The target is a CMP/dCMP-type deaminase domain-containing protein, with this sequence: MGEPKPERIPLEEVYMRMAEELAKRSTCARLQVGSVVTTRDLTQVLGIGYNGNARGLPNSCDGPDPGRCGCLHSETNALIKAGAQEPNKTMFITASPCVMCAKMIINCNVGRVYYRAAYRDVSGLRTLAAGGVETILYDRWGSLWR

The starting design is an 82-residue minibinder: SKEKYRKEFKKFFKEMRKEHNEFIKEILEKPDTPENLKELEKKLDKMLDKQDKEFEKLMKGFLKENPDENLEDFLFSVKREQ

Co-folded model of the target and the binder:
């Protein structure tokens, strides 16, 4: 056999790993999520985010109840940076989005969402599909053996 | 042999994508009720558990028969051919 050469890692994997690293910055006790938004052709990063409180506020949840944590979701933080103008964007999220974030994704002209971990609430996936956003459950096994 | 597992992983990834696409179609077709959403959540959990178990079986078999190979590089090569 010839000398081994490393396989070129797909850009989708690079961006999903970036989202995973961003998620590690989250201090949310319930779920750490990261997001990366790119152009459709994957050549430019348009925004990044992880879930957390607003800038300058404490790095902790504002309340104890689920859904009342007060932290901004990673999707929201990434989409704020990416804006709505670039058409047909691609987005990488370490978990499937909730309904509210799915609506923001639609309104920010995202055409394709890669997600790695299933968030058990399927309402966000339904919302994305109803809005014409393609969803791809990305190869989640890469992180299991690394 | 690596060629046996290349076929097996190609088949696995193809079926996984098909199952996900069919699940997304089902989500759109069912009425948006709390009962249907809970049922669909259970379906997704079962689908993912099945896929995780099947992947683990393939991964363990591959590594046992090909102990010097890098699974990640092998899987990237499998996906590139699709």
């Amino acid at each position: 056999m010839g000398e081994p050469k490393p396989e070129r890692i797909p850009l989708e994997e690079v961006y999903m790993r970036m989202a995973e690293e961003l998620a590690k910055r989250s201090t949310c006790a319930r779920l750490q999520v990261g997001s990366v938004v790119t152009t459709r052709d994957l050549t430019q990063v348009l925004g990044i985010g992880y879930n957390g409180n607003a800038r300058g506020l404490p790095n902790s949840c504002d309340g104890p109840d689920p859904g009342r944590c007060g932290c901004l979701h990673s999707e929201t933080n990434a989409l704020i940076k990416a804006g709505a103008q670039e058409p047909n964007k691609t987005m990488f999220i370490t978990a499937s989005p909730c309904v509210m974030c799915a609506k923001m994704i639609i309104n920010c002209n995202v055409g394709r969402v890669y997600y790695r971990a299933a968030y058990r609430d399927v309402s966000g996936l339904r919302t994305l599909a109803a809005g014409g956003v393609e969803t791809i459950l990305y190869d989640r096994w890469g992180s299991l053996w690394r | 042999s690596k060629e046996k597992y290349r076929k097996e992983f190609k088949k696995f990834f193809k079926e996984m994508r098909k199952e996900h696409n069919e699940f997304i179609k089902e989500i759109l077709e069912k009425p948006d009720t709390p009962e249907n959403l809970k049922e669909l959540e259970k379906k997704l959990d079962k689908m993912l558990d099945k896929q995780d178990k099947e992947f683990e079986k393939l991964m363990k078999g591959f590594l046992k028969e090909n102990p010097d190979e890098n699974l990640e590089d092998f899987l990237f090569s499998v996906k590139r051919e699709q």

The site lies mostly toward the target's C-terminal end. The binder's first two helices cover a surface that includes the target's Y115, V122 and W141, along with the charged R126 and R140. Its third helix reaches the target's W145, D139 and R17.

All structures and binding changes here are computed, not measured: they come from a model that evaluates predicted interfaces. Each design is made from the reference, the best design so far, and its mutations are carried forward only if it comes out ahead.

Design 1 changes T to S at position 33 and K to L at position 79, and predicted binding is reduced. Position 33 has no lasting target contact in either form. K79, however, forms a salt bridge with the target's D139, whereas leucine only grazes the target's W145, and the binder shifts. The lost charge pair is the likelier cause.

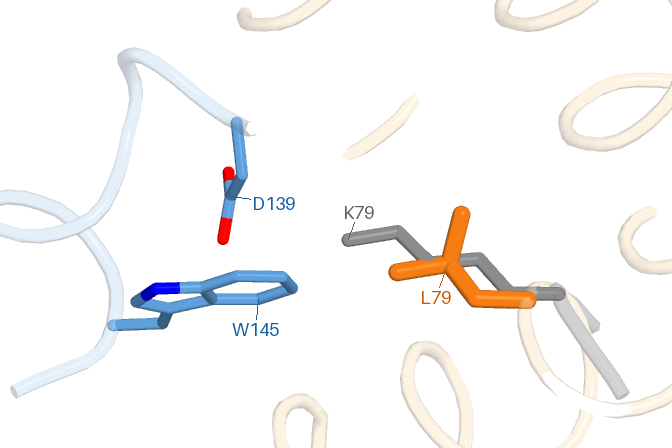
K to L at position 79 near target D139 and W145, with the old side chain in gray, the new one in orange and target residues in blue. Throughout, dashed lines are the polar contacts of just the one model drawn; the description keeps to bonds found in a majority of the models.

Design 2 combines L to Q at position 28, E to K at position 72 and F to L at position 76. It comes out behind in the prediction. E72 pairs with the target's R17, so lysine puts like charges together, a plausible penalty. Q28 also loses the target's A130, and L76 trades the target's P10 for W145, so the blame may be shared.

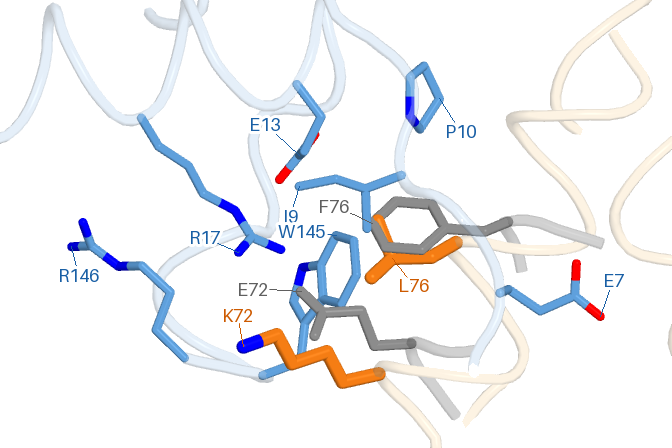
F to L at position 76 and E to K at position 72, with target I9, E13, R17 and W145.

In design 3, L to F at position 28, D to L at position 52 and F to Y at position 76 are predicted to impair binding severely. The binder cannot be placed reliably. One suspect is the loss of D52, whose salt bridge to the target's R140 and hydrogen bond to its W141 are beyond a leucine side chain.

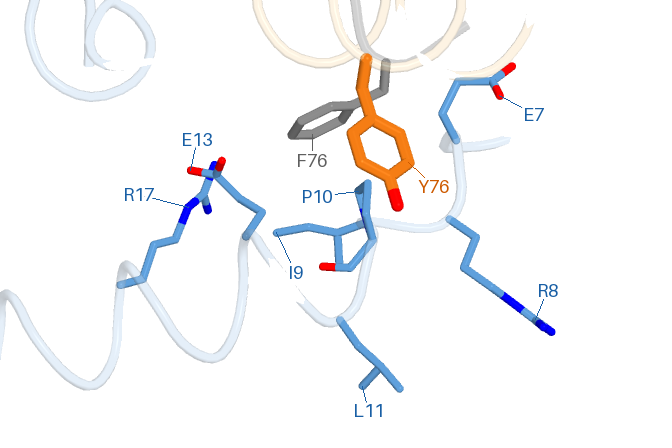
F to Y at position 76, laid onto the earlier design's pose, with target I9, P10 and E13.

Design 4 changes L to F at position 44 and F to L at position 76, and computed binding goes up. Where L44 only brushes the surface, F44 rests against the target's Y115, A118, V122 and L125. L76 keeps the target's E13 but gives up I9 and P10. The ring filling a largely nonpolar patch seems the better explanation, though it is not tested alone. Both mutations enter the reference.

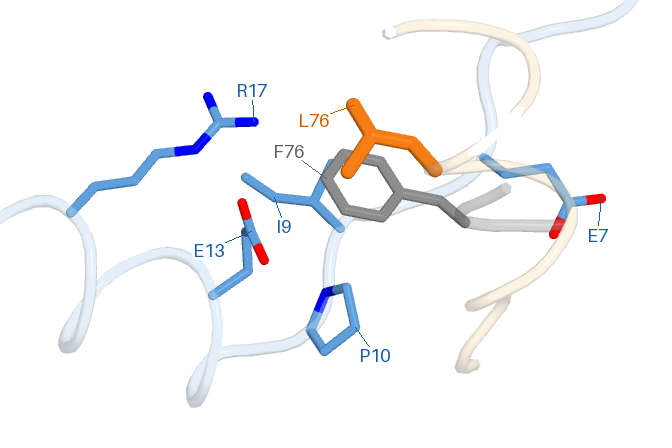
F to L at position 76 beside target I9, P10 and E13.

With I to W at position 24 and I to Q at position 27, design 5 leaves predicted binding about unchanged. W24 spreads over the target's L125, R126 and A129, but Q27 loses the target's V122. The binder also moves, taking its F12 and F13 off the target's W141. Gains and losses may cancel, and the reference stays.

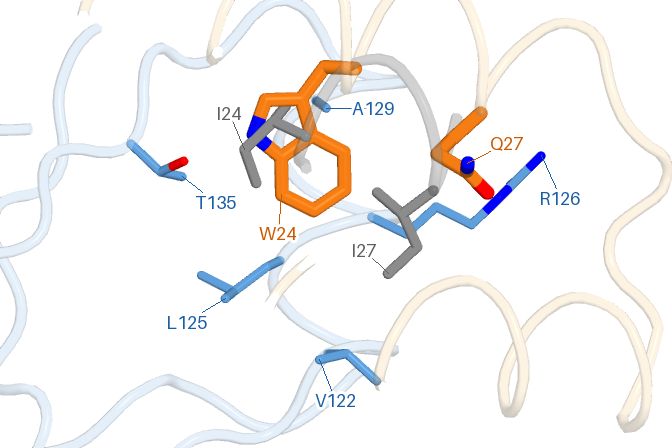
I to W at position 24 and I to Q at position 27, with target V122, L125, R126 and A129.

Design 6 carries L to E at position 48 and L to Y at position 71. Computed binding goes down sharply. E48 keeps a backbone hydrogen bond to the target's R140, and Y71 adds a hydrogen bond to the target's W145 backbone, so the local contacts do not explain the drop. Losses elsewhere may matter: binder F44 leaves target L125, and binder E72 no longer pairs with target R17.

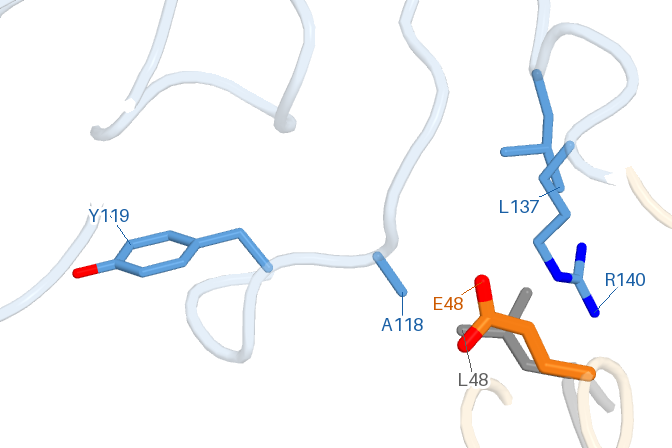
L to E at position 48 among target A118, Y119, L137 and R140.

Design 7, with F to M at position 44 and K to E at position 79, comes out far behind in the prediction. The binder sits in a different orientation, with M44 against the target's M18 and E21. Removing the ring while reversing a charge that paired with the target's E13 and D139 probably undermines the original arrangement.

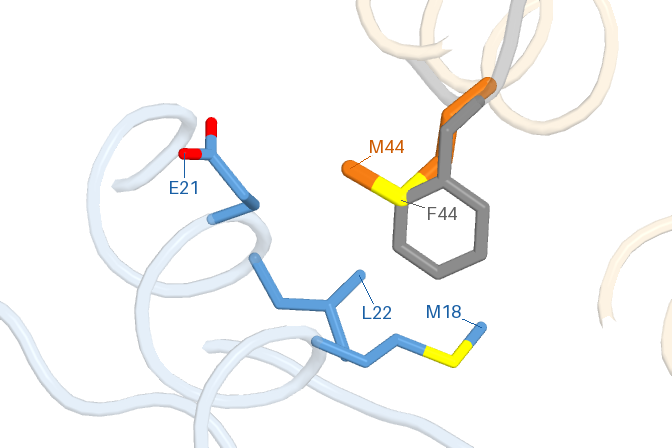
F to M at position 44, with the old binder laid onto the new pose, near target M18, E21 and L22.

Design 8 changes R to P at position 17, F to L at position 23 and M to G at position 59. Predicted binding is greatly reduced, and no trustworthy complex emerges. The original residues touch the target's I136, V122 and W145, respectively. Proline and glycine both tend to destabilize helices, so the binder's own fold may suffer.

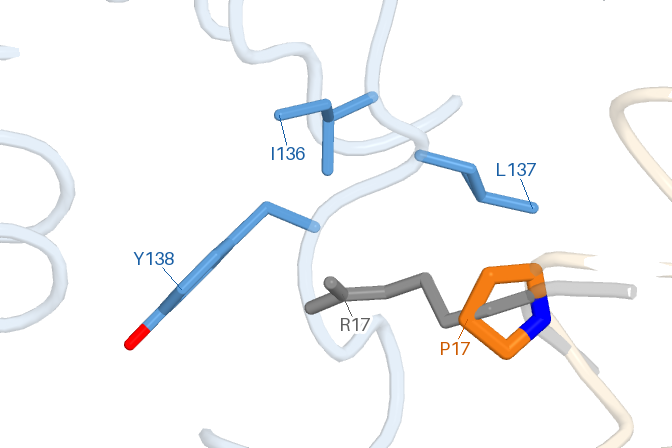
R to P at binder position 17, with target I136, L137 and Y138.

In design 9, R to Q at position 17 and L to E at position 48 are predicted to diminish binding. Q17 makes only glancing contact with the target's I136, where arginine lay against it. E48 again keeps the backbone hydrogen bond to the target's R140. Both designs containing E48 fall behind, hinting that a charge is unwelcome here, but neither isolates it.

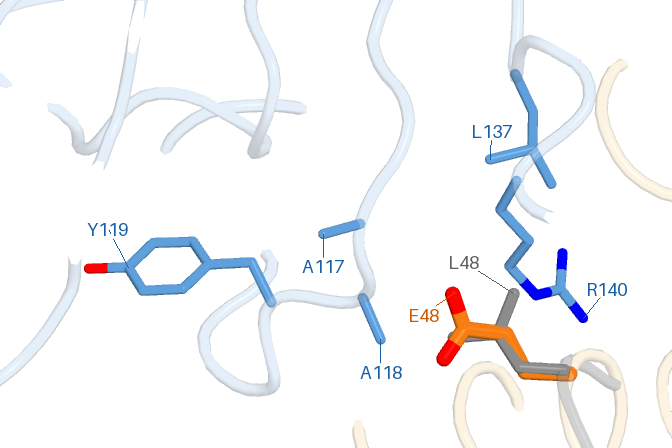
L to E at position 48 beside target A117, Y119, L137 and R140.

Design 10 introduces L to P at position 28 and M to F at position 59, and computed binding goes down. L28 covers the target's A129 and A130, small nonpolar residues that proline fails to engage. Position 59 swaps the target's W145 for L144. The uncovered alanines, perhaps with a distorted end to the binder's first helix, could account for the decline.

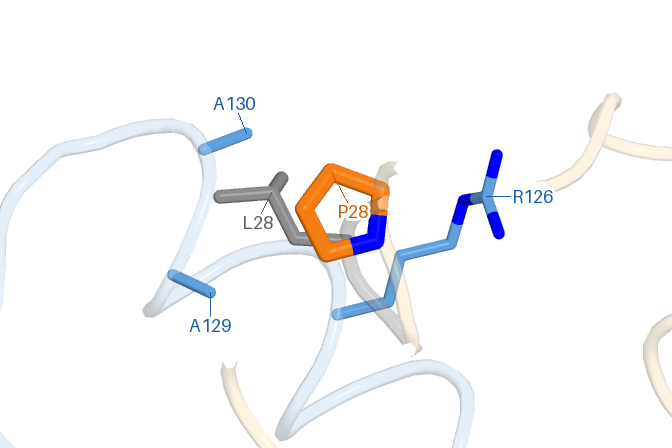
L to P at position 28 near target R126, A129 and A130.

Design 11 changes F to D at position 44 and E to Q at position 72, which is predicted to impair binding greatly. D44 gains a salt bridge to the target's R120 but abandons the patch around its Y115 and L125. Neutral Q72 loses the bridge to the target's R17. The new charge pair apparently cannot repay these losses.

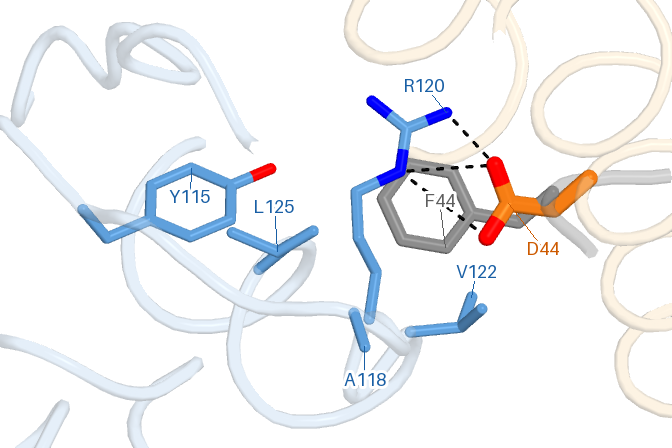
F to D at position 44, with target Y115, R120, V122 and L125.

With I to E at position 27 and D to P at position 52, design 12 falls far behind in the prediction. Its placement is too uncertain to read new contacts. In the reference, I27 lies against the target's V122 and R126, and D52 holds the target's R140 and W141. Proline removes that carboxylate and may also kink the second helix.

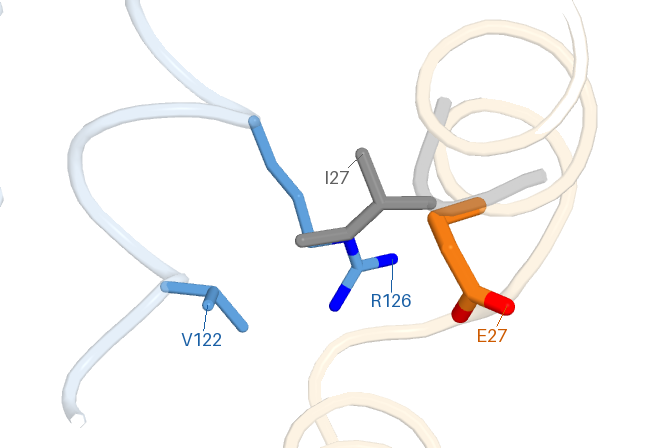
I to E at position 27 beside target V122 and R126.

Design 13 makes two aromatic mutations, E to W at position 41 and Q to Y at position 51. Predicted binding is much reduced. The binder is displaced, with W41 meeting the target's R17 and M18 instead of V122. Y51 keeps neither glutamine's hydrogen bond to target R140 nor its contact with target W141. The larger side chains may not fit the original arrangement.

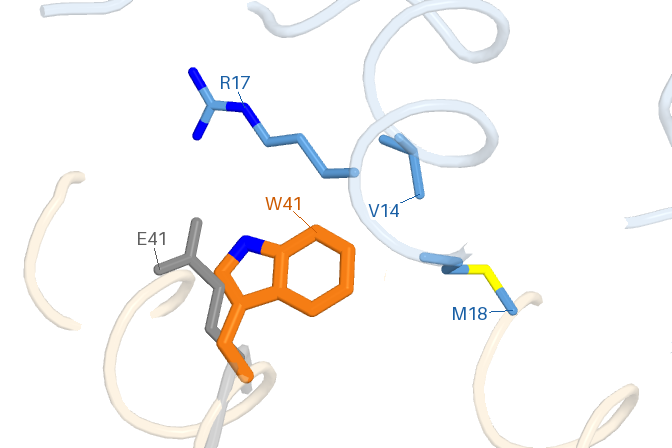
E to W at position 41, with the old binder laid onto the new pose, near target V14, R17 and M18.

Design 14 changes E to F at position 56 and L to M at position 75, and is predicted to boost binding. Neither original residue consistently reaches the target. Now F56 lies against the target's W141 and L144, and M75 against its W145. Both plausibly help by burying more hydrophobic surface, and both are carried into the new reference.

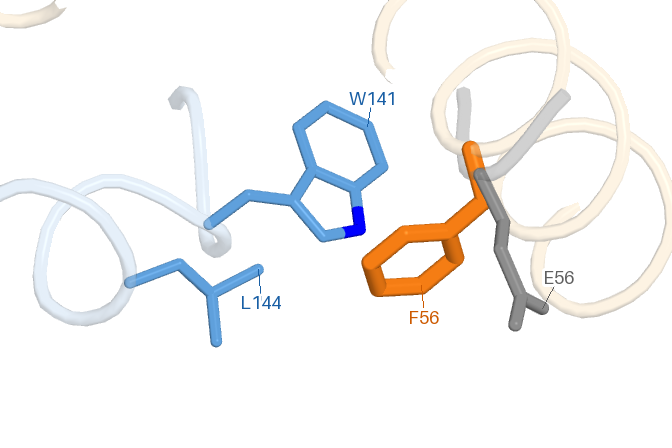
E to F at position 56, with target W141 and L144.

In design 15, the mutations are L to M at position 28, D to S at position 32 and E to Y at position 41. Computed binding goes down. M28 preserves leucine's contacts, and Y41 removes a negative charge beside the target's D121, which looks helpful. But S32 gives up the salt bridge to the target's R126, and binder L37 loses target V122 and S123, perhaps outweighing that relief.

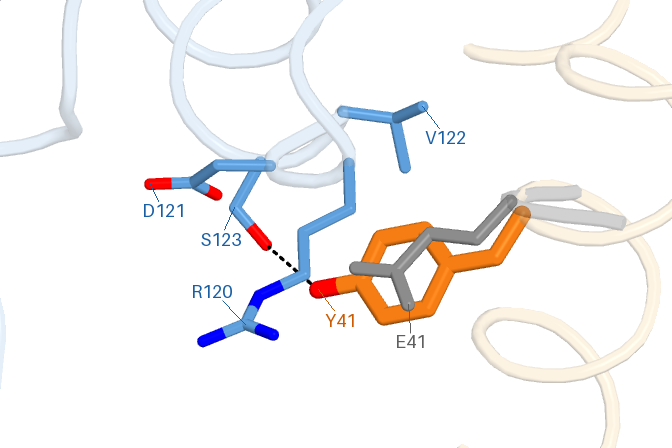
E to Y at position 41 beside target R120, D121, V122 and S123.

Design 16 combines F to I at position 12, I to D at position 27 and E to R at position 72, and comes out behind in the prediction. Each mutation gives something up. I12 no longer reaches the target's W141, D27 retains only a backbone hydrogen bond to the target's R126, and R72 cannot form the salt bridge with the target's R17. Any of these could contribute.

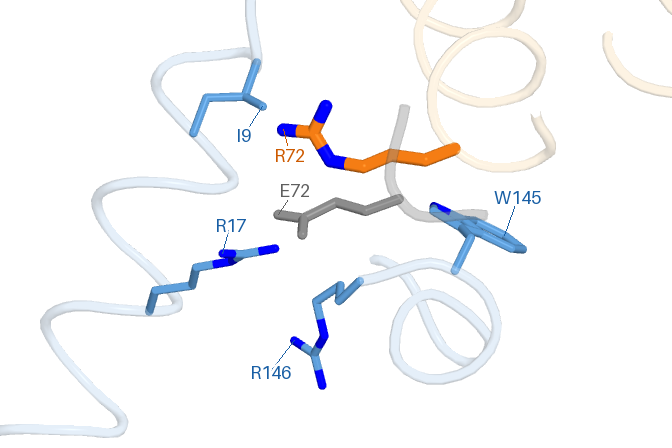
E to R at position 72 near target I9, R17, W145 and R146.

Design 17 changes L to D at position 37, M to H at position 59 and D to K at position 68. Predicted binding is improved. D37 still touches the target's V122, as leucine did, and adds a salt bridge to its R126. H59 meets the target's L144 in place of W145, while position 68 stays off the interface. The added charge pair is the most evident explanation, though it is not isolated. All three mutations join the reference.

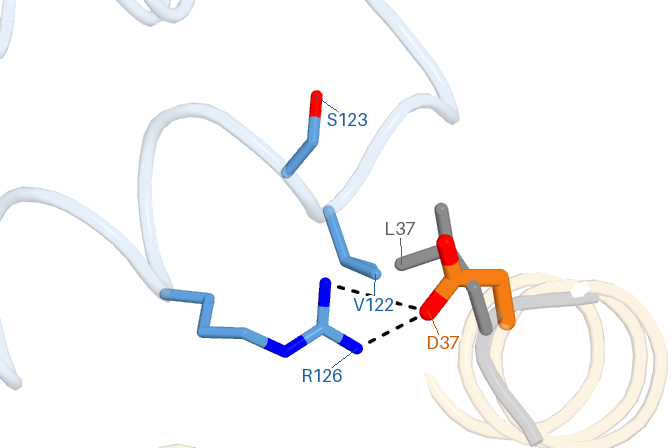
L to D at position 37, with target V122, S123 and R126.

Design 18 carries L to T at position 40 and D to R at position 52, and computed binding drops steeply. Position 40 touches the target's V122 either way. R52 lies against the target's L144, forfeiting aspartate's bonds to target R140 and W141. Reversing the charge near an arginine is probably the main cost.

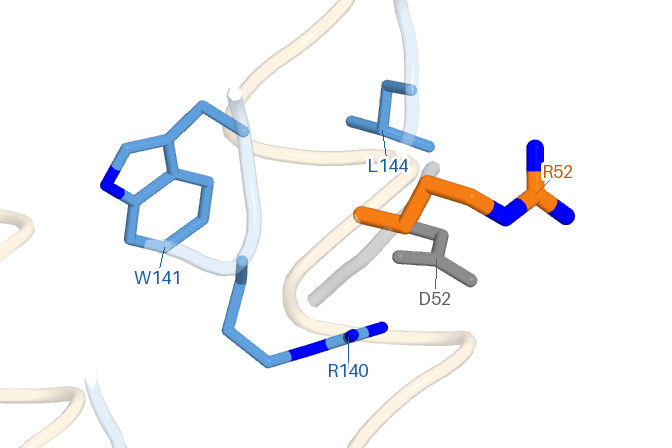
D to R at position 52 beside target R140, W141 and L144.

In design 19, E to K at position 72 and D to K at position 73 are predicted to diminish binding. Position 73 has little or no target contact in either form. K72 stays against the target's W145 but loses the backbone hydrogen bond there and the salt bridge to the target's R17. This fits the other replacements of E72, suggesting that its negative charge matters.

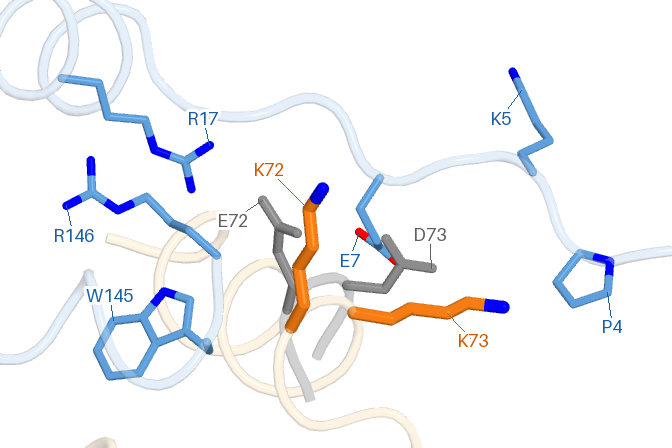
E to K at position 72 and D to K at position 73, with target P4, E7, R17 and W145.

The best design overall is design 17, whose predicted binding is greatly improved over the start. It carries D37, F44, F56, H59, K68, M75 and L76 as its mutations.

Its sequence is: SKEKYRKEFKKFFKEMRKEHNEFIKEILEKPDTPENDKELEKKFDKMLDKQDKEFFKLHKGFLKENPKENLEDFMLSVKREQ

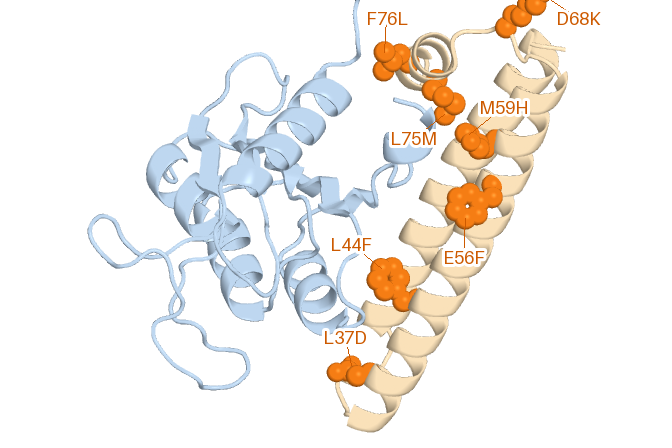
The whole final complex, with the target in pale blue, the binder in pale orange and side chains that differ from the start as orange spheres.

The predictions favor a binder that covers two largely nonpolar areas of this target. Around the target's Y115, V122 and L125, they favor an aromatic ring at binder position 44, supported by hydrophobic F23, I24 and I27, with L28 over the neighboring alanines and H20 hydrogen bonding to target Y115. Around the target's W141, L144 and W145, they favor large nonpolar side chains, such as the binder's F12, F13, F55, F56 and M75.

They also favor matching charges: acidic binder residues at positions 32 and 37 for target R126, at 52 for target R140 and at 72 for target R17, with lysine at 79 for target D139. Because mutations always come in groups here, each preference is an inference, best supported at positions 44, 52 and 72. For predicted binding, the things to avoid are removing or reversing those charges, giving up the ring at 44, glutamate at 48, bulky aromatics at 41 and 51 together, and proline within the helices.